Student: The target is a transglutaminase-like domain-containing protein from Eubacteriales: MKLDEAINLCRGTGLSGWEMVGYVNRLVNENMEYSVDIPFTMHRKAFQIGKGYCVQQAFCVRDILKTLGYRVQLVYCRKAIFKDTGTTSGHTWCRVSIDKKEQNVCSCHSDNYPGKVNFIPVSKVRKYAGPIVIGGYLGSIPVCFKRMVAGSR

The starting design is a 64-residue minibinder: MTEEEKREETIQKTAKEMFKLQKKGKLGSKNDIIHFLDIILNVASLEEIEKLLEEVKAIVKAVQ

Modelled complex:
Amino acid sequence: MKLDEAINLCRGTGLSGWEMVGYVNRLVNENMEYSVDIPFTMHRKAFQIGKGYCVQQAFCVRDILKTLGYRVQLVYCRKAIFKDTGTTSGHTWCRVSIDKKEQNVCSCHSDNYPGKVNFIPVSKVRKYAGPIVIGGYLGSIPVCFKRMVAGSR
Amino acid sequence: MTEEEKREETIQKTAKEMFKLQKKGKLGSKNDIIHFLDIILNVASLEEIEKLLEEVKAIVKAVQ
């Protein structure tokens, strides 16, 4: 299924509010097998392939919901503990806001729904901020190298 | 080749260069690098990704 076809399917339900958010989250979960096998693949392509990990799934949820008119913020942390496995890794998901209520939304586990996720962030949760995210990460990469590269600016 | 294909290819090249730095202990874990680059792939322009690749290549060269 293409991502645009999924958007049309969501529109056809007549759902709204948190019921629509829950529907989108389940649709992405059911359409995408959780997989780390295809990193560096655009989320629209990963959706059509039918597999993807947290970044790819979160971008799919965000793009569907934004196109439907919802307020969605992508967030990430470098360390989360997953309740079902006890494993620790970085994670990316969505925060969706309707009126004054904000809920965590993650499609990566079938038991998840708006407000319930299968992980606990144990590092700072950060917002995807485009150029600010890029600049912050790039700034940490070259710190130790600037002293090694003579005369380089 | 489509713009999306160029972005994916450029990010893959950038990942290979960053893995060289990671193997020398100069960056965080491989999973952190993958996570970062997948964010960049989805939010940055092709021009920004190309600039990132050039910058990482220069760092790799300087570390040799």
């Amino acid at each position: 299924m293409k991502l645009d076809e999924a958007i049309n399917l969501c529109r056809g339900t007549g759902l709204s509010g948190w019921e629509m958010v829950g529907y989108v989250n389940r649709l992405v979960n059911e359409n995408m097998e959780y997989s780390v096998d295809i990193p560096f693949t655009m989320h629209r392509k990963a959706f059509q392939i039918g597999k993807g990990y947290c970044v790819q799934q979160a971008f799919c949820v965000r793009d569907i919901l934004k196109t439907l008119g919802y307020r969605v913020q992508l967030v990430y942390c470098r360390k989360a503990i997953f309740k079902d496995t006890g494993t620790t890794s970085g994670h990316t998901w969505c925060r969706v806001s309707i009126d004054k209520k904000e809920q965590n939304v993650c499609s990566c586990h079938s038991d998840n729904y708006p407000g319930k996720v299968n992980f606990i962030p144990v590092s700072k949760v950060r917002k995807y901020a485009g150029p600010i995210v890029i600049g912050g990460y790039l700034g940490s990469i070259p710190v130790c190298f600037k002293r090694m590269v003579a005369g380089s600016r | 080749m489509t713009e999306e294909e160029k972005r994916e290819e450029t990010i893959q090249k950038t990942a290979k260069e960053m893995f060289k730095l990671q193997k020398k202990g100069k960056l965080g874990s491989k999973n952190d690098i993958i996570h970062f680059l997948d964010i960049i792939l989805n939010v940055a322009s092709l021009e920004e990704i190309e600039k990132l690749l050039e910058e990482v290549k220069a760092i790799v060269k300087a570390v040799q």

Where do they meet?

Tutor: The binder's first two helices gather around a target loop bearing Phe40, Thr41 and Met42. Helix 2 also reaches target Tyr53, Phe59 and Tyr128, while helix 3 rests on target Leu138 and Ile141. Every structure and binding outcome here is computed, not measured. Each step is compared with the template, the best design so far.

Student: Does Ala15 to Val with Ile39 to Ala weaken or strengthen binding?

Tutor: It greatly weakens predicted binding. In the template, Ala15 in helix 1 sits against target Phe40, and Ile39 in helix 2 against target Tyr128. The variant has no reliable placement. Valine may crowd one ring while alanine withdraws from the other, but the effects cannot be separated.

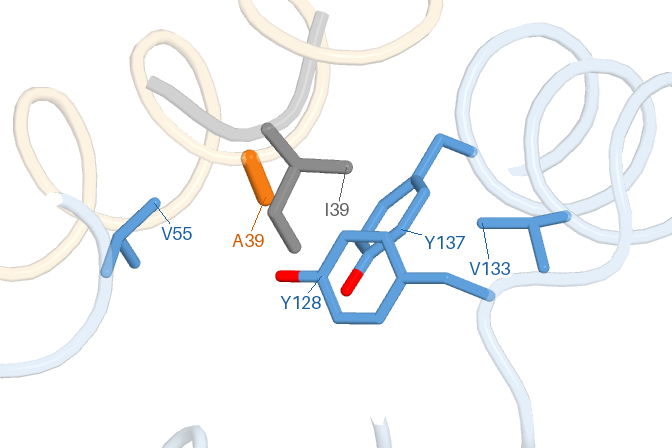
Ile39 to Ala near target Val55 and Tyr128, with the old side chain gray, the new one orange and target residues blue. Here and below, any dashes link polar atoms that lie close in one sampled model; the text counts only contacts that most of the models share.

Student: How would binding shift with Met18 to Gln and Leu41 to Arg?

Tutor: It is predicted to weaken sharply. Met18 in helix 1 meets target Tyr137, and Leu41 in helix 2 covers target Phe40, Thr41 and Met42. Both replacements bring polar groups to greasy contacts, perhaps why no convincing complex forms.

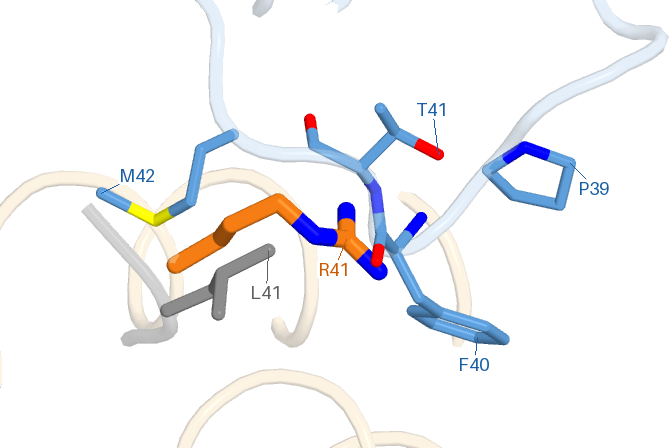
Leu41 to Arg, laid onto the template's pose beside target Phe40, Thr41 and Met42.

Student: Gain, loss or no change from Glu8 to Gly with Lys26 to Phe?

Tutor: A predicted loss, with the placement uncertain. Glu8 in helix 1 forms a salt bridge with target Lys45 and a hydrogen bond to the backbone of target Met42. Glycine has no side chain for either and tends to loosen helices. The loop residue Lys26, which lies against target Phe145 and Met148, changes too, so the cause stays open.

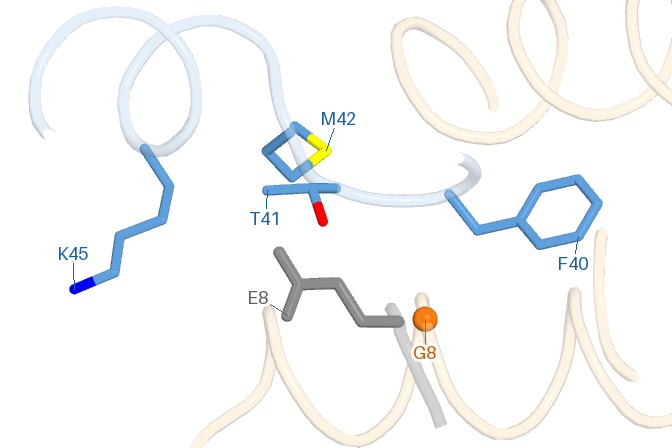
Glu8 to Gly beside target Met42 and Lys45.

Student: Does Leu21 to Ile weaken or strengthen binding?

Tutor: Neither; the prediction is steady. Neither side chain keeps a contact with the target from this helix 1 position, and the template retains leucine.

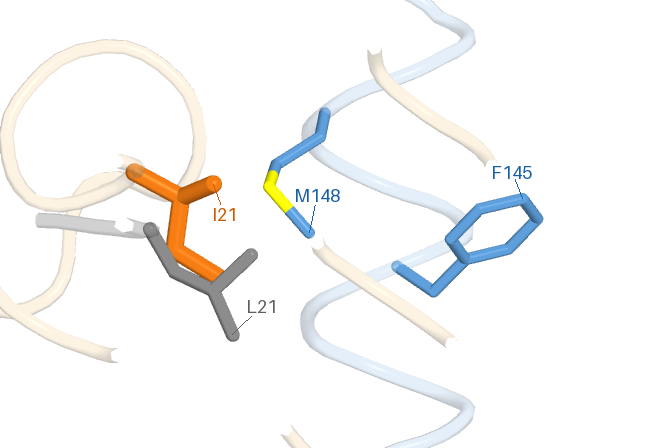
Leu21 to Ile, with target Phe145 and Met148.

Student: How would binding shift with Leu41 to Glu?

Tutor: It is expected to weaken greatly. No dependable complex emerges, and here one replacement is responsible. Leucine's patch around target Phe40 and Met42 probably resists burying a charge, which fits the arginine variant too.

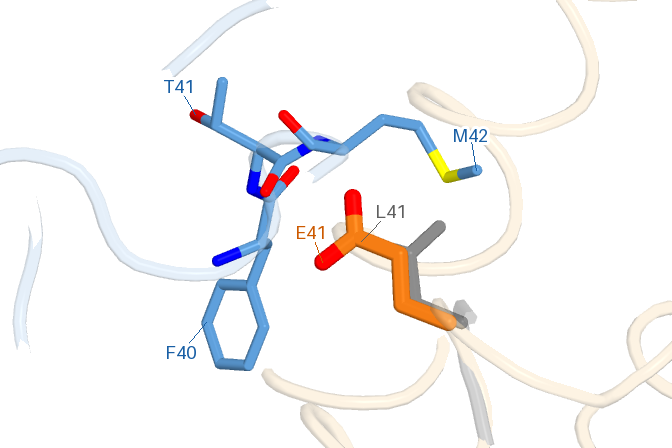
Leu41 to Glu, laid onto the template's pose beside target Phe40, Thr41 and Met42.

Student: Gain, loss or no change from Ile39 to Leu with Asn42 to Ser?

Tutor: Essentially no predicted change, so neither is kept. Leu39 still meets target Tyr128 and adds target Val55 and Phe59. Further along helix 2, Ser42 stays against Phe59 but lacks asparagine's hydrogen bond to target His43. The effects may cancel, or both be small.

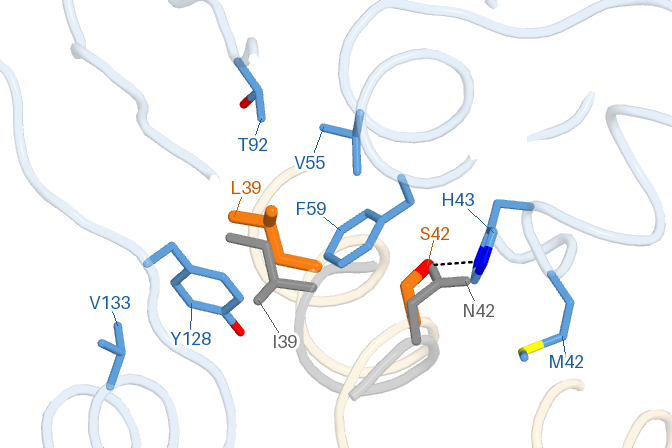
Ile39 to Leu and Asn42 to Ser among target His43, Val55, Phe59 and Tyr128.

Student: Does Arg7 to Glu weaken or strengthen binding?

Tutor: It severely weakens modelled binding, leaving no trustworthy placement. Arg7 in helix 1 only grazes target Met42, so contacts do not explain this. Reversing a charge among several binder glutamates might unsettle the helix.

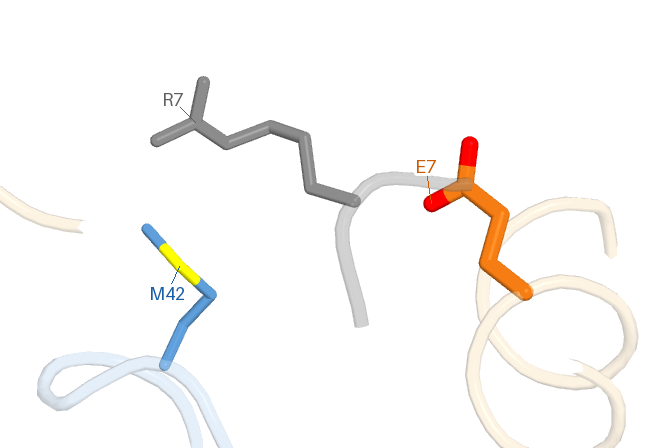
Arg7 to Glu, laid onto the template's pose near target Met42.

Student: How would binding shift with Phe36 to Ile?

Tutor: It is predicted to hold level, and the template stays. Both side chains reach target Tyr137 from helix 2, suggesting that this contact needs no ring from the binder.

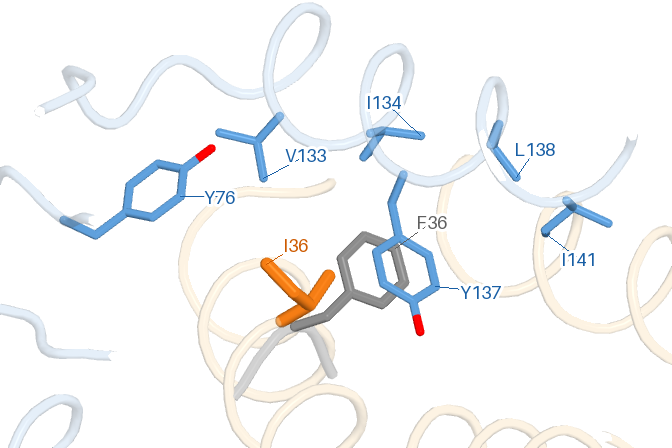
Phe36 to Ile near target Ile134 and Tyr137.

Student: Gain, loss or no change from Glu4 to Asp with Lys26 to Phe?

Tutor: A large predicted gain, and both enter the template. In helix 1, Asp4 settles against target Met42, where Glu4 has no lasting contact. Phe26 keeps the contact with target Met148 but drops Phe145. Elsewhere, binder Asp32 gains a salt bridge to target Arg78. Neither replacement can take sole credit.

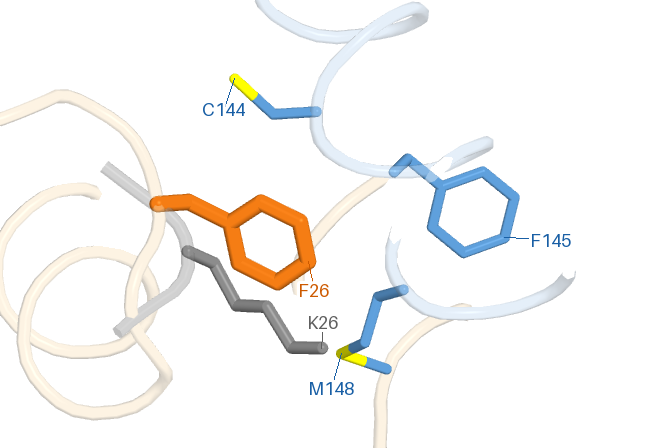
Lys26 to Phe near target Cys144, Phe145 and Met148.

Student: Does Asp38 to His with Ala44 to Ser weaken or strengthen binding?

Tutor: It weakens predicted binding considerably, with no settled complex. Asp38 in helix 2 hydrogen-bonds to target Tyr53 and the backbone of target Phe40, an arrangement bulkier histidine probably cannot copy. The loop residue Ala44 only brushes target Ile134, making it the less likely cause.

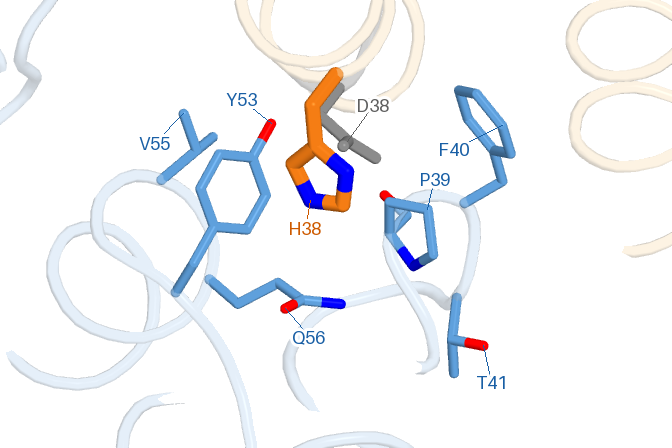
Asp38 to His among target Phe40, Tyr53 and Val55.

Student: How would binding shift with Ile33 to Asn?

Tutor: It is predicted to weaken. Ile33 in helix 2 hardly reaches target Tyr137, whereas asparagine hydrogen-bonds to it. That bond may not repay the cost of shedding water, or asparagine's poorer fit in a helix.

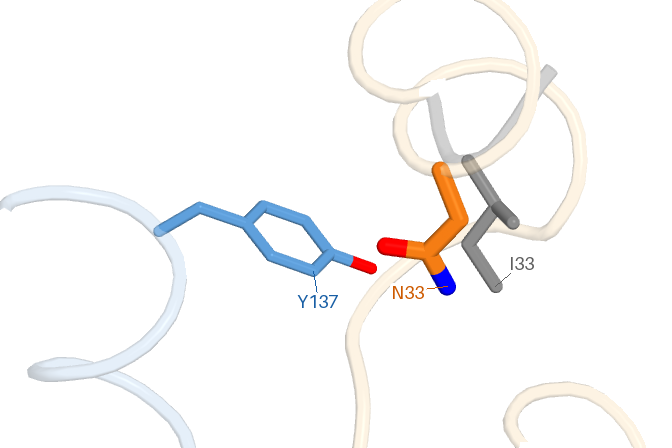
Ile33 to Asn beside target Tyr137.

Student: Gain, loss or no change from Glu8 to His with Asp32 to Ser?

Tutor: A large computed loss, without a reliable placement. The pair removes the acids that bridge to target Lys45 from helix 1 and target Arg78 from helix 2. Either could matter.

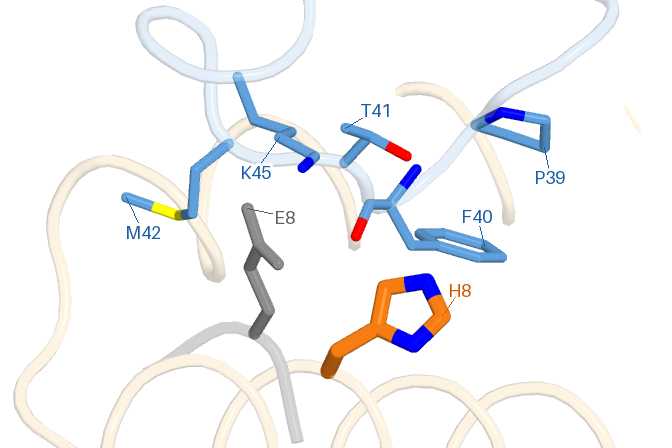
Glu8 to His near target Thr41, Met42 and Lys45.

Student: Does Glu8 to Gln with Glu48 to Met weaken or strengthen binding?

Tutor: It greatly weakens predicted binding, and the complex is ill defined. Glutamine has glutamate's shape but no charge to offer target Lys45. That is a plausible cause, though Glu48 in helix 3, which skims target Pro131 and Ile134, also changes.

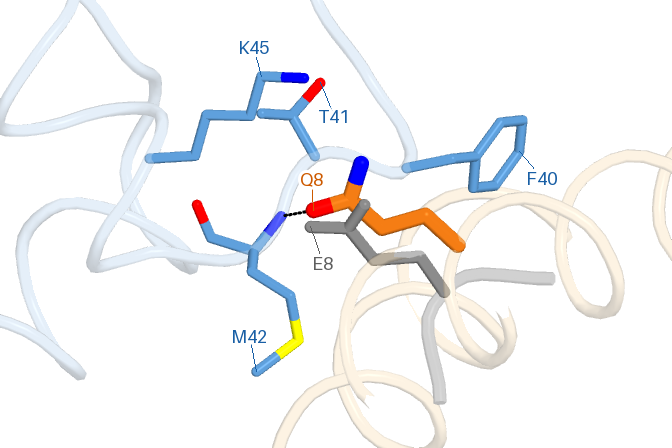
Glu8 to Gln beside target Met42 and Lys45.

Student: How would binding shift with Gln12 to Arg and Phe36 to Ala?

Tutor: No real shift is predicted, so the template stands. In helix 1, Arg12 keeps glutamine's contact with target Phe40 and adds a hydrogen bond to its backbone. Ala36 still meets target Tyr137, although its smaller surface could offset a benefit from arginine.

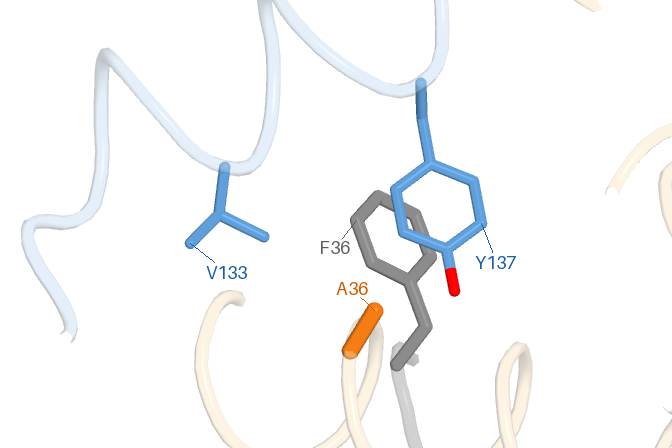
Phe36 to Ala near target Val133 and Tyr137.

Student: Gain, loss or no change from Phe36 to Met with Asp38 to Lys?

Tutor: A heavy predicted loss, with no credible placement. Position 36 tolerates other side chains, so suspicion falls on Lys38. Long and positive, it cannot accept the hydrogen bonds aspartate makes with target Phe40 and Tyr53.

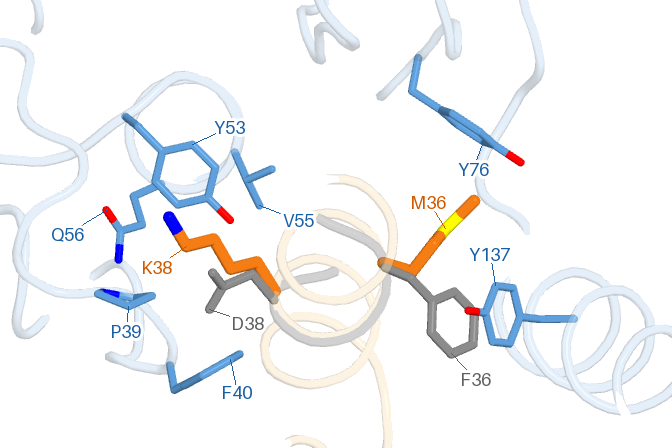
Asp38 to Lys and Phe36 to Met, laid onto the template's pose near target Phe40, Tyr53 and Tyr137.

Student: Does Arg7 to Lys with Gln12 to Arg weaken or strengthen binding?

Tutor: It strengthens predicted binding, and both carry forward. Lys7 preserves the positive charge and faint contact with target Met42, while Arg12 lies against target Phe40 as glutamine does. Such similar contacts leave the gain unexplained.

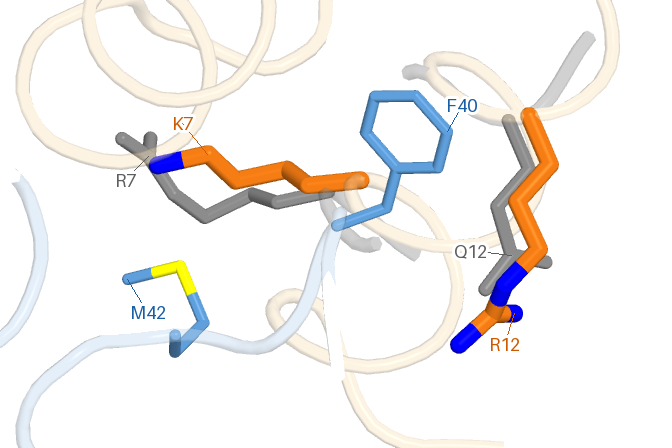
Gln12 to Arg and Arg7 to Lys beside target Phe40 and Met42.

Student: How would binding shift with Val43 to Ala?

Tutor: It is predicted to strengthen greatly, giving a new template. At the end of helix 2, alanine keeps valine's contacts with target Phe59 and Tyr128. Binder Leu27, Ile40 and Asn42 newly reach target Tyr137, Tyr128 and Met42, respectively. The smaller, helix-friendly residue may let the binder sit closer.

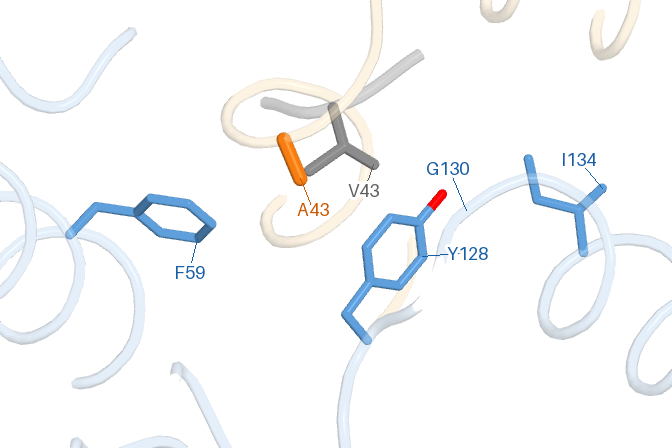
Val43 to Ala beside target Phe59 and Tyr128.

Student: Gain, loss or no change from Glu8 to Arg with Ile59 to Lys?

Tutor: A predicted loss. Arg8 hydrogen-bonds to the backbone of target Phe40 but gives up target Thr41, Met42 and Lys45. In helix 3, Lys59 keeps target Ile141 but loses Leu138 and Cys144. Binder Arg12 also leaves Phe40, and binder Asn42 stops packing against target His43. Repulsion from Lys45 and a charge on a greasy surface could both contribute.

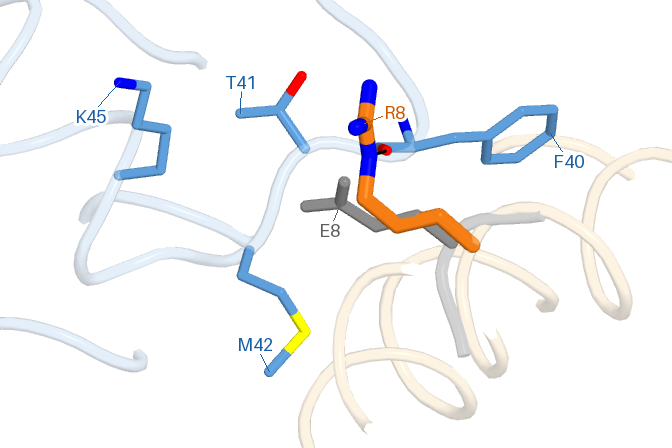
Glu8 to Arg near target Phe40, Met42 and Lys45.

Student: Does Phe26 to Tyr weaken or strengthen binding?

Tutor: Neither; modelled binding holds, and phenylalanine stays. In this template Phe26 rests on target Ile141 and Pro142, whereas tyrosine merely grazes target Met148. The loop's exact contacts seem to matter little.

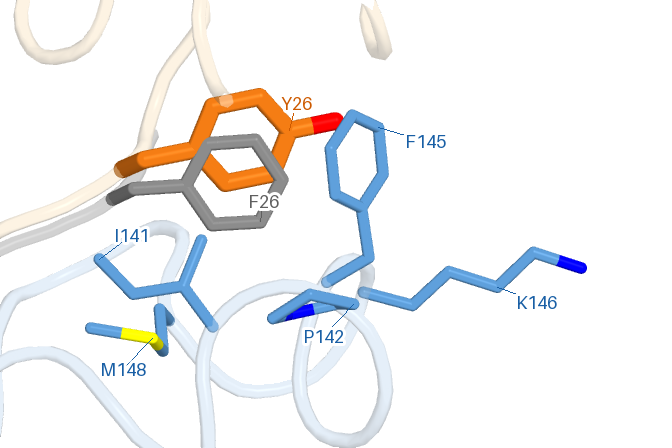
Phe26 to Tyr near target Ile141, Pro142 and Met148.

Student: Which design ranks best overall?

Tutor: The one carrying Glu4 to Asp, Arg7 to Lys, Gln12 to Arg, Lys26 to Phe and Val43 to Ala, predicted to bind far better than the start: MTEDEKKEETIRKTAKEMFKLQKKGFLGSKNDIIHFLDIILNAASLEEIEKLLEEVKAIVKAVQ

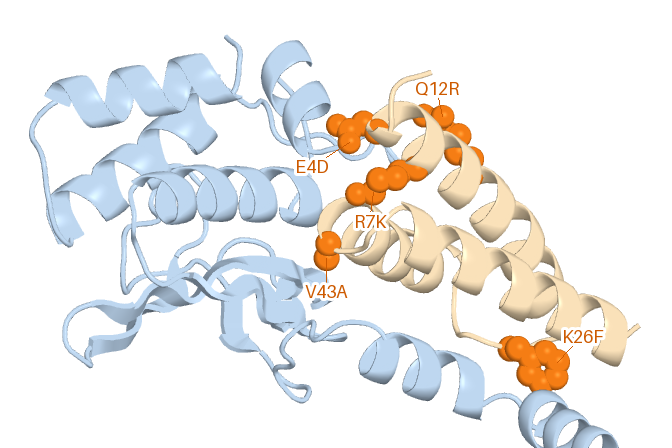
The final complex, with the target pale blue, the binder pale orange and side chains that differ from the start as orange spheres.

Student: What does this target want from a binder?

Tutor: The predictions favor nonpolar side chains around target Phe40, notably binder Leu41, flanked by two acids: Glu8 for target Lys45 and the Met42 backbone, and Asp38 for target Tyr53 and the Phe40 backbone. The evidence for both acids comes from paired replacements. They also favor a small alanine at 43, against target Phe59 and Tyr128, and apparently hydrophobic residues at 39 and 59. Binder Asp4 with Phe26, and Lys7 with Arg12, help as pairs, while position 36 is forgiving. The predictions argue against a charge at 41, an acid at 7, asparagine at 33, and giving up the acid at 8 or 38.